# An antibody against a helical face of a HEPN domain protein

The binder covers a helical surface of a HEPN domain-containing protein from Pyrodictiaceae, where aromatic and leucine side chains lie among charged and polar ones. It is an antibody Fv, with a heavy chain (HC) and a light chain (LC), each numbered sequentially. Every structure here is computed, and every gain, loss or tie is an estimate rather than a measurement.

Target: MSANRDLECAEYILLLKRIFEKLYEDVFEAFHRTPNIISSKPYVERALRLIQSGLNIVSEMQICVTSNS

Starting design: VH: EVQLVESGGGLVQPGGSLRLSCAASGFTISDYHMHWVRQAPGKGLEWVASIYADDGDTYYADSVKGRFTISADTSKNTAYLQMNSLRAEDTAVYYCAREEGFGGLLYWGQGTLVTVSS VL: DIQMTQSPSSLSASVGDRVTITCRASQSINKALAWYQQKPGKAPKLLIYSASKLQSGVPSRFSGSRSGTDFTLTISSLQPEDFATYYCQQLYLSQRTFGQGTKVEIK

This is the structural model for those sequences.
Amino acid sequence: MSANRDLECAEYILLLKRIFEKLYEDVFEAFHRTPNIISSKPYVERALRLIQSGLNIVSEMQICVTSNS
Amino acid sequence: EVQLVESGGGLVQPGGSLRLSCAASGFTISDYHMHWVRQAPGKGLEWVASIYADDGDTYYADSVKGRFTISADTSKNTAYLQMNSLRAEDTAVYYCAREEGFGGLLYWGQGTLVTVSS
Amino acid sequence: DIQMTQSPSSLSASVGDRVTITCRASQSINKALAWYQQKPGKAPKLLIYSASKLQSGVPSRFSGSRSGTDFTLTISSLQPEDFATYYCQQLYLSQRTFGQGTKVEIK
Repeated sequence: MSANRDLECAEYILLLKRIFEKLYEDVFEAFHRTPNIISSKPYVERALRLIQSGLNIVSEMQICVTSNS
Repeated sequence: EVQLVESGGGLVQPGGSLRLSCAASGFTISDYHMHWVRQAPGKGLEWVASIYADDGDTYYADSVKGRFTISADTSKNTAYLQMNSLRAEDTAVYYCAREEGFGGLLYWGQGTLVTVSS
Repeated sequence: DIQMTQSPSSLSASVGDRVTITCRASQSINKALAWYQQKPGKAPKLLIYSASKLQSGVPSRFSGSRSGTDFTLTISSLQPEDFATYYCQQLYLSQRTFGQGTKVEIK
């Protein structure tokens, strides 16, 4: 049961990573395709910052799971 | 006109401390990711730290984590790098740079030399 | 951390040669890659952003391309002023790691 839950957590971490990677791809393109004079561009930039933070967190979670134990 | 001017470099003994400054003009530093990048003599570029001052988000290279602290004073439009527990391998020219929308570091200062030697 | 493996570490070429420099990322970084040129005693200069977009004021002989996690900087016809060291950098994760550099020497 504990080992089975650990495998499921690792799979969820991988799924989260895929979600953030897809979000990054779309929002990165949206940010760079949006002209600077468009008032919504700062919100697209903020979204991209949050997605990058999510990628950082998921990467740390993967290290934590694989390095121990 | 966008300008970045580093200062505070110098000679320091191992275990010592030093604070670098990056004075910015022509833009508001809290609107951008600001970076420190270093280059040891004859070596390549090494990313050191970044800050997005509006959110207070900071990130560090593993080689400096726990010893260096990046900060910003938006009233002075200046970024700082506090370097503690300095080692010989921290000897480098330290550059301040501004990131352009997740695309690259477009604006760089002239660099300031830090020498860690007995 | 994302590791950026840059090759070659150095090369020599003649004026007019086509030069190719490669960076490989240790994982997917989408298009979040920049290329820089650095001449001795100077700060780096941004050449290419977002893997393939040419920075304003950079000569059109410079280009960038991506194939998966492999990124390429190409100088279509090397000029004497292109003697420099070139670096890639990933901007995908917050730790904005650089490649180790490629020194281009002109014969």

Initially, HC loops surround target Arg49, while LC loops reach target Tyr24, Phe28, Glu29, Gln52, Leu55 and Asn56. Each variant is built on and compared with the baseline, the best design so far.

## HC Tyr52Ile and LC Asn30Thr

The model finds this pair far less likely to bind. In the baseline, HC Tyr52 in CDR-H2 packs against and hydrogen-bonds to target Arg49, and LC Asn30 in CDR-L1 rests on target Tyr24. Isoleucine cannot make that hydrogen bond, but the variant has no reliable pose, and neither mutation can be blamed individually.

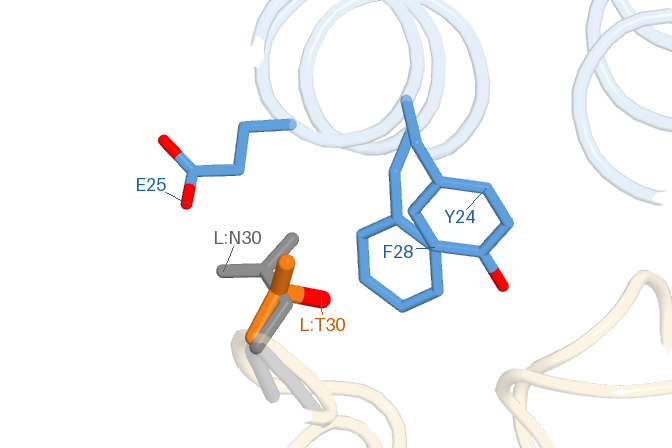
LC Asn30Thr near target Tyr24, Glu25 and Phe28, with the old side chain gray, the new one orange and target residues blue. Throughout, dashed lines are the polar contacts of just the one model drawn; only those that persist from model to model count as bonds in the text.

## HC Gly101Ser and LC Arg96Tyr

Together these make binding more likely, by the model, and become the baseline. In CDR-H3, Gly101's backbone hydrogen bond to target His32 gives way to a serine that packs on target Phe31 and hydrogen-bonds to Glu45. In CDR-L3, tyrosine preserves the hydrogen bond to target Gln52.

Target Arg49 also changes partners, losing HC Tyr52 and Asp55 but gaining a hydrogen bond from HC His33 and a salt bridge with HC Glu99. Either mutation, or both, could account for the improvement.

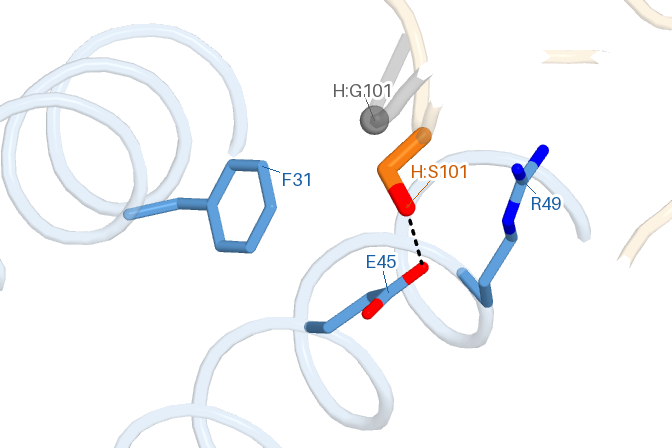
HC Gly101Ser with target Phe31, Glu45 and Arg49.

## LC Ala32Glu

Predicted binding becomes much less likely. This CDR-L1 alanine only grazes target Tyr24, whereas glutamate hydrogen-bonds to it and packs on both Tyr24 and Phe28. Other contacts appear, though LC Tyr96 loses its bond to target Gln52. A larger, charged group may be costly to fit against these rings despite the added contacts.

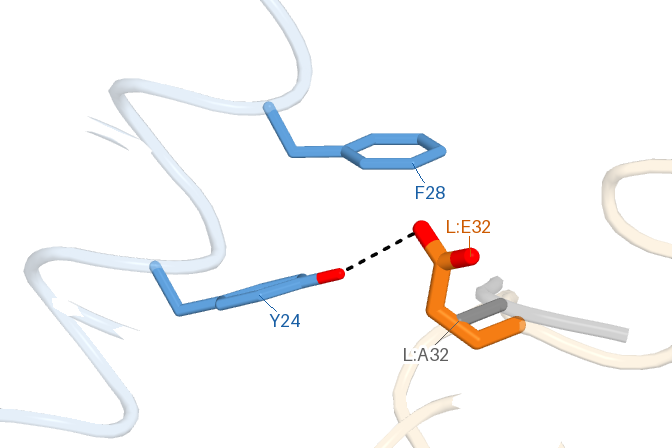
LC Ala32Glu beside target Tyr24 and Phe28.

## LC Ser50Lys and LC Tyr92Leu

This variant is far less likely to bind, by the model. Ser50 in CDR-L2 normally lies against target Phe28. Tyr92 in CDR-L3 packs on target Tyr24 and Leu55, and its backbone hydrogen-bonds to Gln52. Lysine adds length and charge, and leucine removes a ring, but no dependable pose shows what either does.

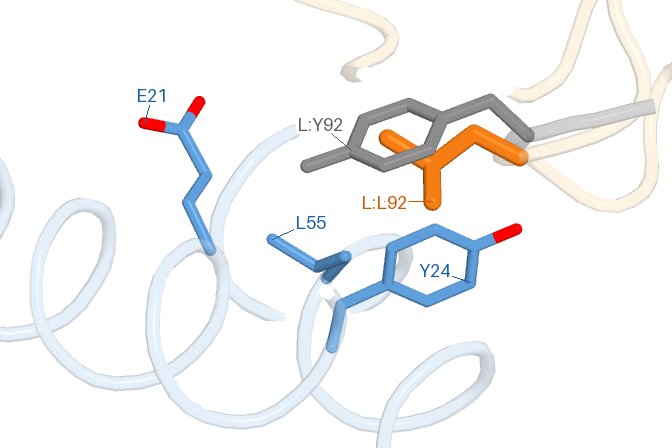
LC Tyr92Leu with target Glu21, Tyr24 and Leu55.

## HC His33Asp and LC Tyr92Leu

The computed chance of binding falls steeply, and the model settles on no convincing pose. His33 in CDR-H1 had both packed against and hydrogen-bonded to target Arg49. Aspartate could pair with arginine in principle, but lacks a ring to pack with. Tyr92Leu is shared with the previous variant, which makes it a suspect without isolating it.

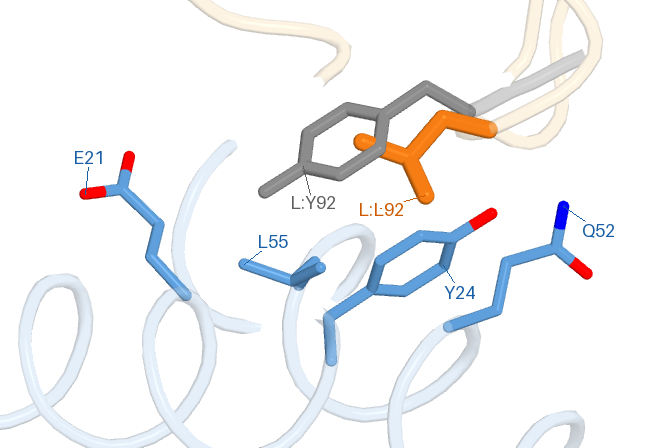
LC Tyr92Leu near target Glu21, Tyr24, Gln52 and Leu55, with the variant overlaid on the earlier design's pose.

## HC Phe102Met

Methionine leaves the antibody less likely to bind in the model. It retains this CDR-H3 phenylalanine's packing on target Leu48, Arg49 and Gln52, and even reaches Tyr24. The contacts alone do not explain the loss, though a rigid, flat ring may fill the site better than a flexible chain.

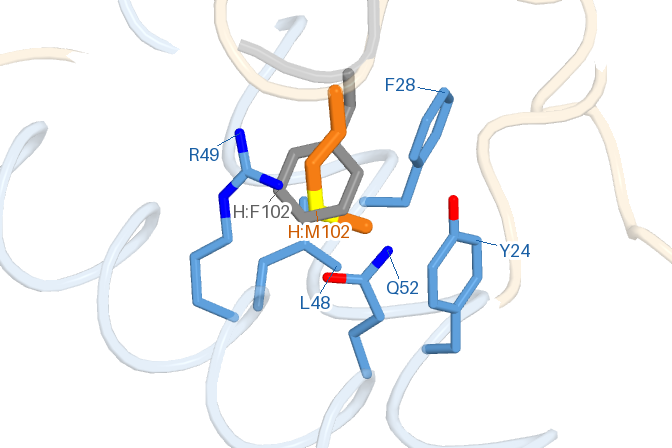
HC Phe102Met among target Tyr24, Phe28, Leu48, Arg49 and Gln52.

## LC Tyr92Asn

By the model, binding is much less likely, and the pose becomes uncertain. A short, polar asparagine probably cannot replace the broad surface that tyrosine offers target Tyr24 and Leu55.

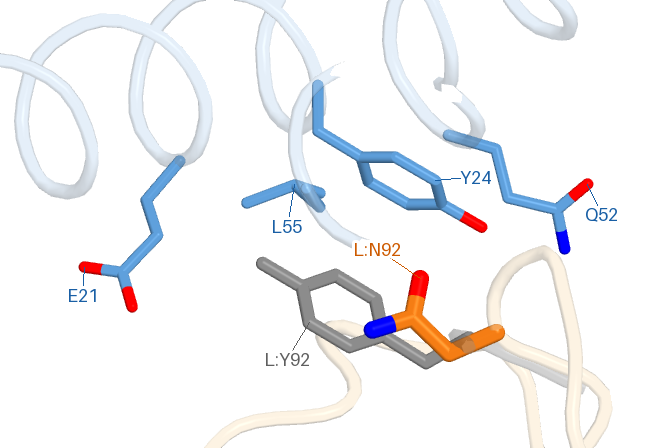
LC Tyr92Asn near target Glu21, Tyr24, Gln52 and Leu55, with the variant superimposed on the earlier design's pose.

## LC Tyr92Arg

Arginine also makes predicted binding far less likely, with no trustworthy pose. It has the reach that asparagine lacks, but a flexible, charged chain appears to be a poor substitute for a ring against target Tyr24 and Leu55.

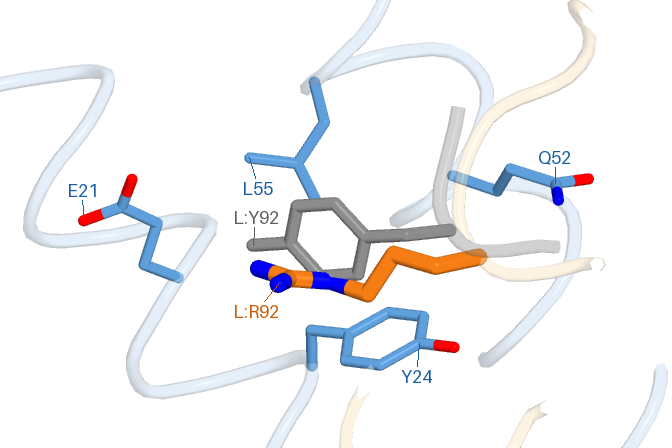
LC Tyr92Arg with target Glu21, Tyr24, Gln52 and Leu55.

## HC Gly103Asn

The model rates this variant more likely to bind, and it becomes the baseline. Gly103 in CDR-H3 has no stable contact with the target, while asparagine hydrogen-bonds to target His32. An amide can donate or accept such a bond, which suits histidine, and this added contact plausibly explains the gain.

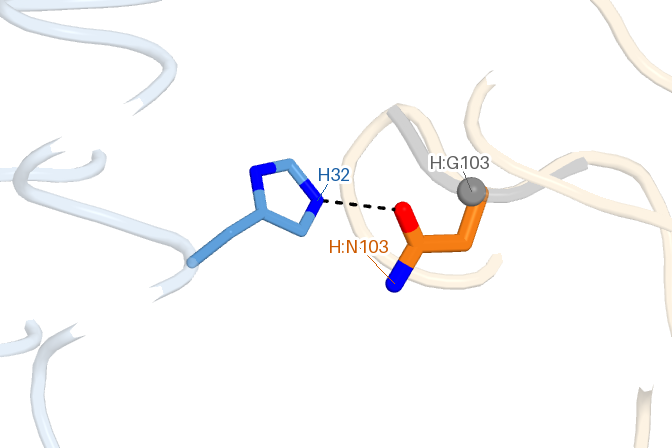
HC Gly103Asn beside target His32.

## LC Tyr92Gln

With glutamine, the modelled likelihood of binding drops. The packing on target Tyr24 and Leu55 and the backbone bond to Gln52 all survive, and LC Asn30 and Ala32 gain packing on target Glu25 and Tyr24, respectively. No lost contact accounts for the result, but tyrosine's ring may pack more effectively against the same partners.

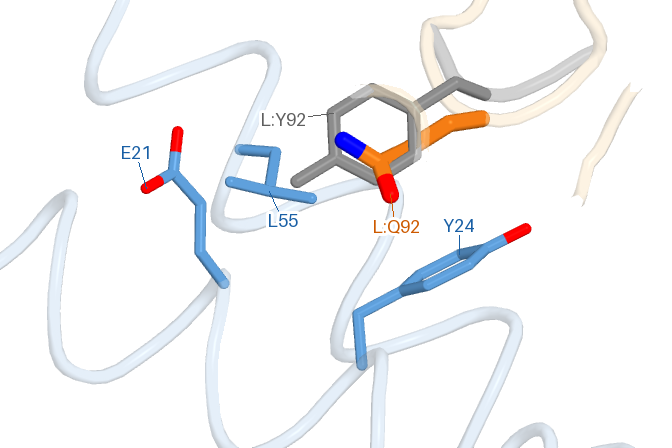
LC Tyr92Gln with target Glu21, Tyr24 and Leu55.

## HC Ser101Leu

This variant is predicted to be much less likely to bind. Leucine packs on target Phe31, Glu45, Leu48 and Arg49, but cannot keep serine's hydrogen bond to Glu45. LC Ser94 also loses its bond to target Gln52. Nonpolar bulk beside a carboxylate seems a poor exchange for a small hydroxyl.

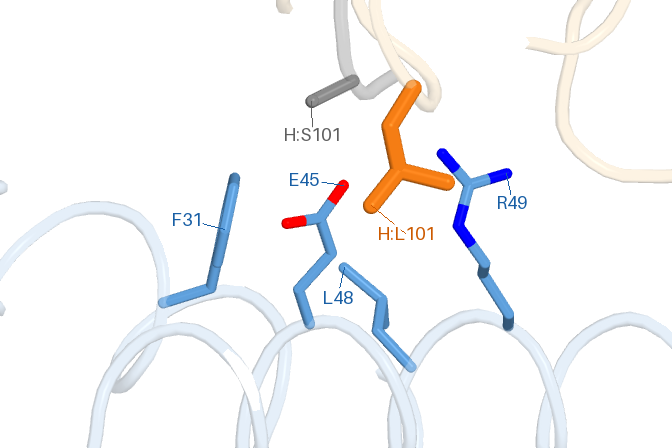
HC Ser101Leu among target Phe31, Glu45, Leu48 and Arg49.

## LC Leu91Tyr

The model finds binding about as likely as before, so the baseline keeps leucine. This CDR-L3 position hydrogen-bonds to target Gln52 through its backbone with either side chain, which may explain the tolerance. Meanwhile, LC Tyr96 shifts its hydrogen bond from target Gln52 to Arg49.

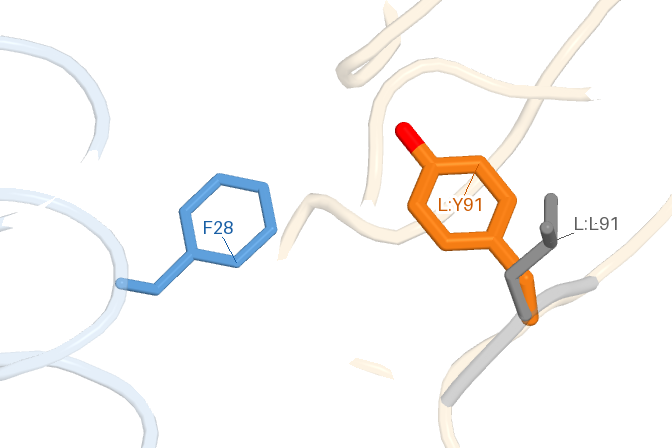
LC Leu91Tyr near target Phe28.

## HC Glu99Leu and LC Gln27Ile

Binding becomes far less likely, according to the model. Glu99 in CDR-H3 loses its salt bridge with target Arg49, and Gln27 in CDR-L1 loses a faint contact with target Lys17. Neither replacement engages the target steadily, although HC Tyr52 regains packing on Arg49. The salt bridge is the more plausible cause, but the pairing leaves this unproven.

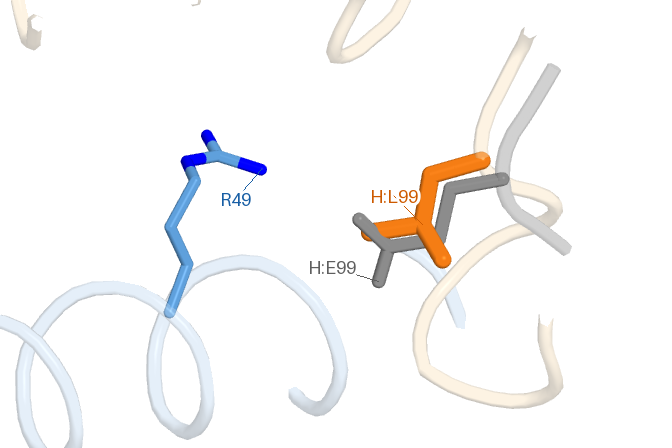
HC Glu99Leu near target Arg49.

## HC Ser101Asn and LC Tyr92His

The pair lowers the predicted chance of binding. Asparagine packs on target Phe31 and Glu45 without serine's hydrogen bond. Histidine keeps the contacts with target Tyr24 and Gln52 and adds a hydrogen bond to Glu21, but no longer reaches Leu55. LC Gln27 gains a bond to target Lys17. The new bonds apparently do not compensate, and either mutation may contribute.

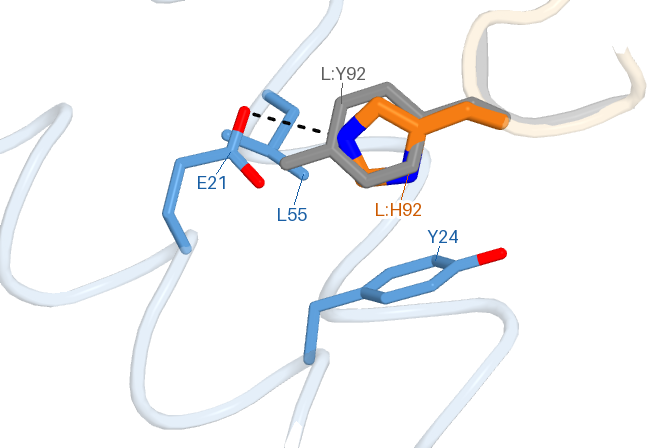
LC Tyr92His with target Glu21, Tyr24 and Leu55.

## LC Ala32Tyr

Tyrosine makes the design much less likely to bind, by the model, and no credible pose emerges. Alanine only brushes target Tyr24 and Phe28. Together with the glutamate result, this suggests there is little room for a large side chain here.

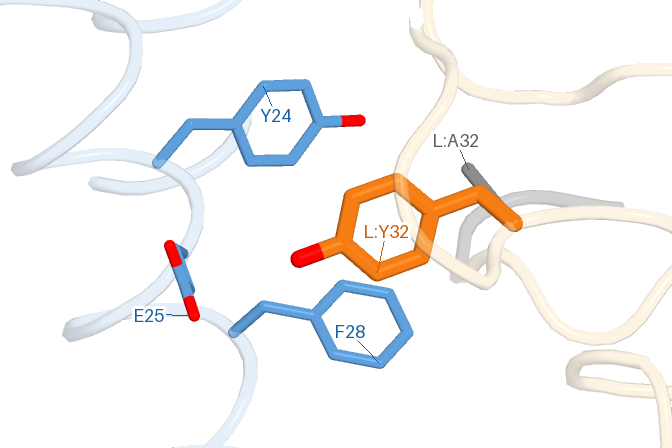
LC Ala32Tyr near target Tyr24, Glu25 and Phe28.

## What this target wants

The best design carries HC Gly101Ser, HC Gly103Asn and LC Arg96Tyr. The model finds it far more likely to bind than the starting design, with moderate confidence in its interface.

Final design: VH: EVQLVESGGGLVQPGGSLRLSCAASGFTISDYHMHWVRQAPGKGLEWVASIYADDGDTYYADSVKGRFTISADTSKNTAYLQMNSLRAEDTAVYYCAREESFNGLLYWGQGTLVTVSS VL: DIQMTQSPSSLSASVGDRVTITCRASQSINKALAWYQQKPGKAPKLLIYSASKLQSGVPSRFSGSRSGTDFTLTISSLQPEDFATYYCQQLYLSQYTFGQGTKVEIK

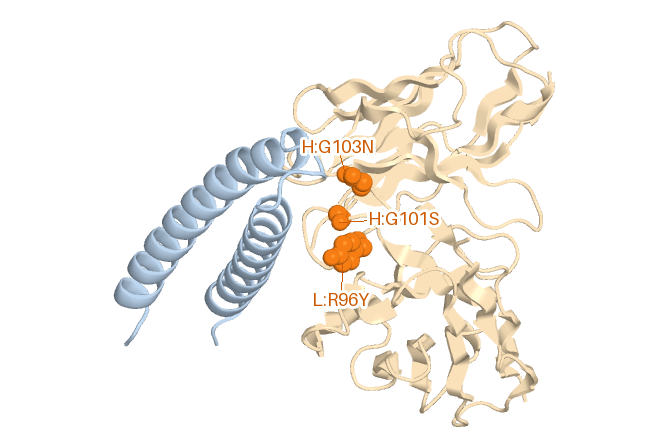
The whole final complex, with the target pale blue, the binder pale orange and side chains that differ from the start shown as orange spheres.

The predictions favor aromatic packing at two positions: HC Phe102 against target Leu48, Arg49 and Gln52, and LC Tyr92 against target Tyr24 and Leu55. They also favor compact polar side chains in CDR-H3, with serine at 101 for target Glu45 and asparagine at 103 for target His32.

HC His33 and the acidic Glu99 hold target Arg49, though neither is tested alone. CDR-L3 supplies hydrogen bonds to target Gln52 and Asn56, and its position 91 accepts leucine or tyrosine.

The predictions argue against enlarging LC Ala32, putting nonpolar bulk at HC 101, or replacing either key aromatic residue, even when the substitute touches more of the target.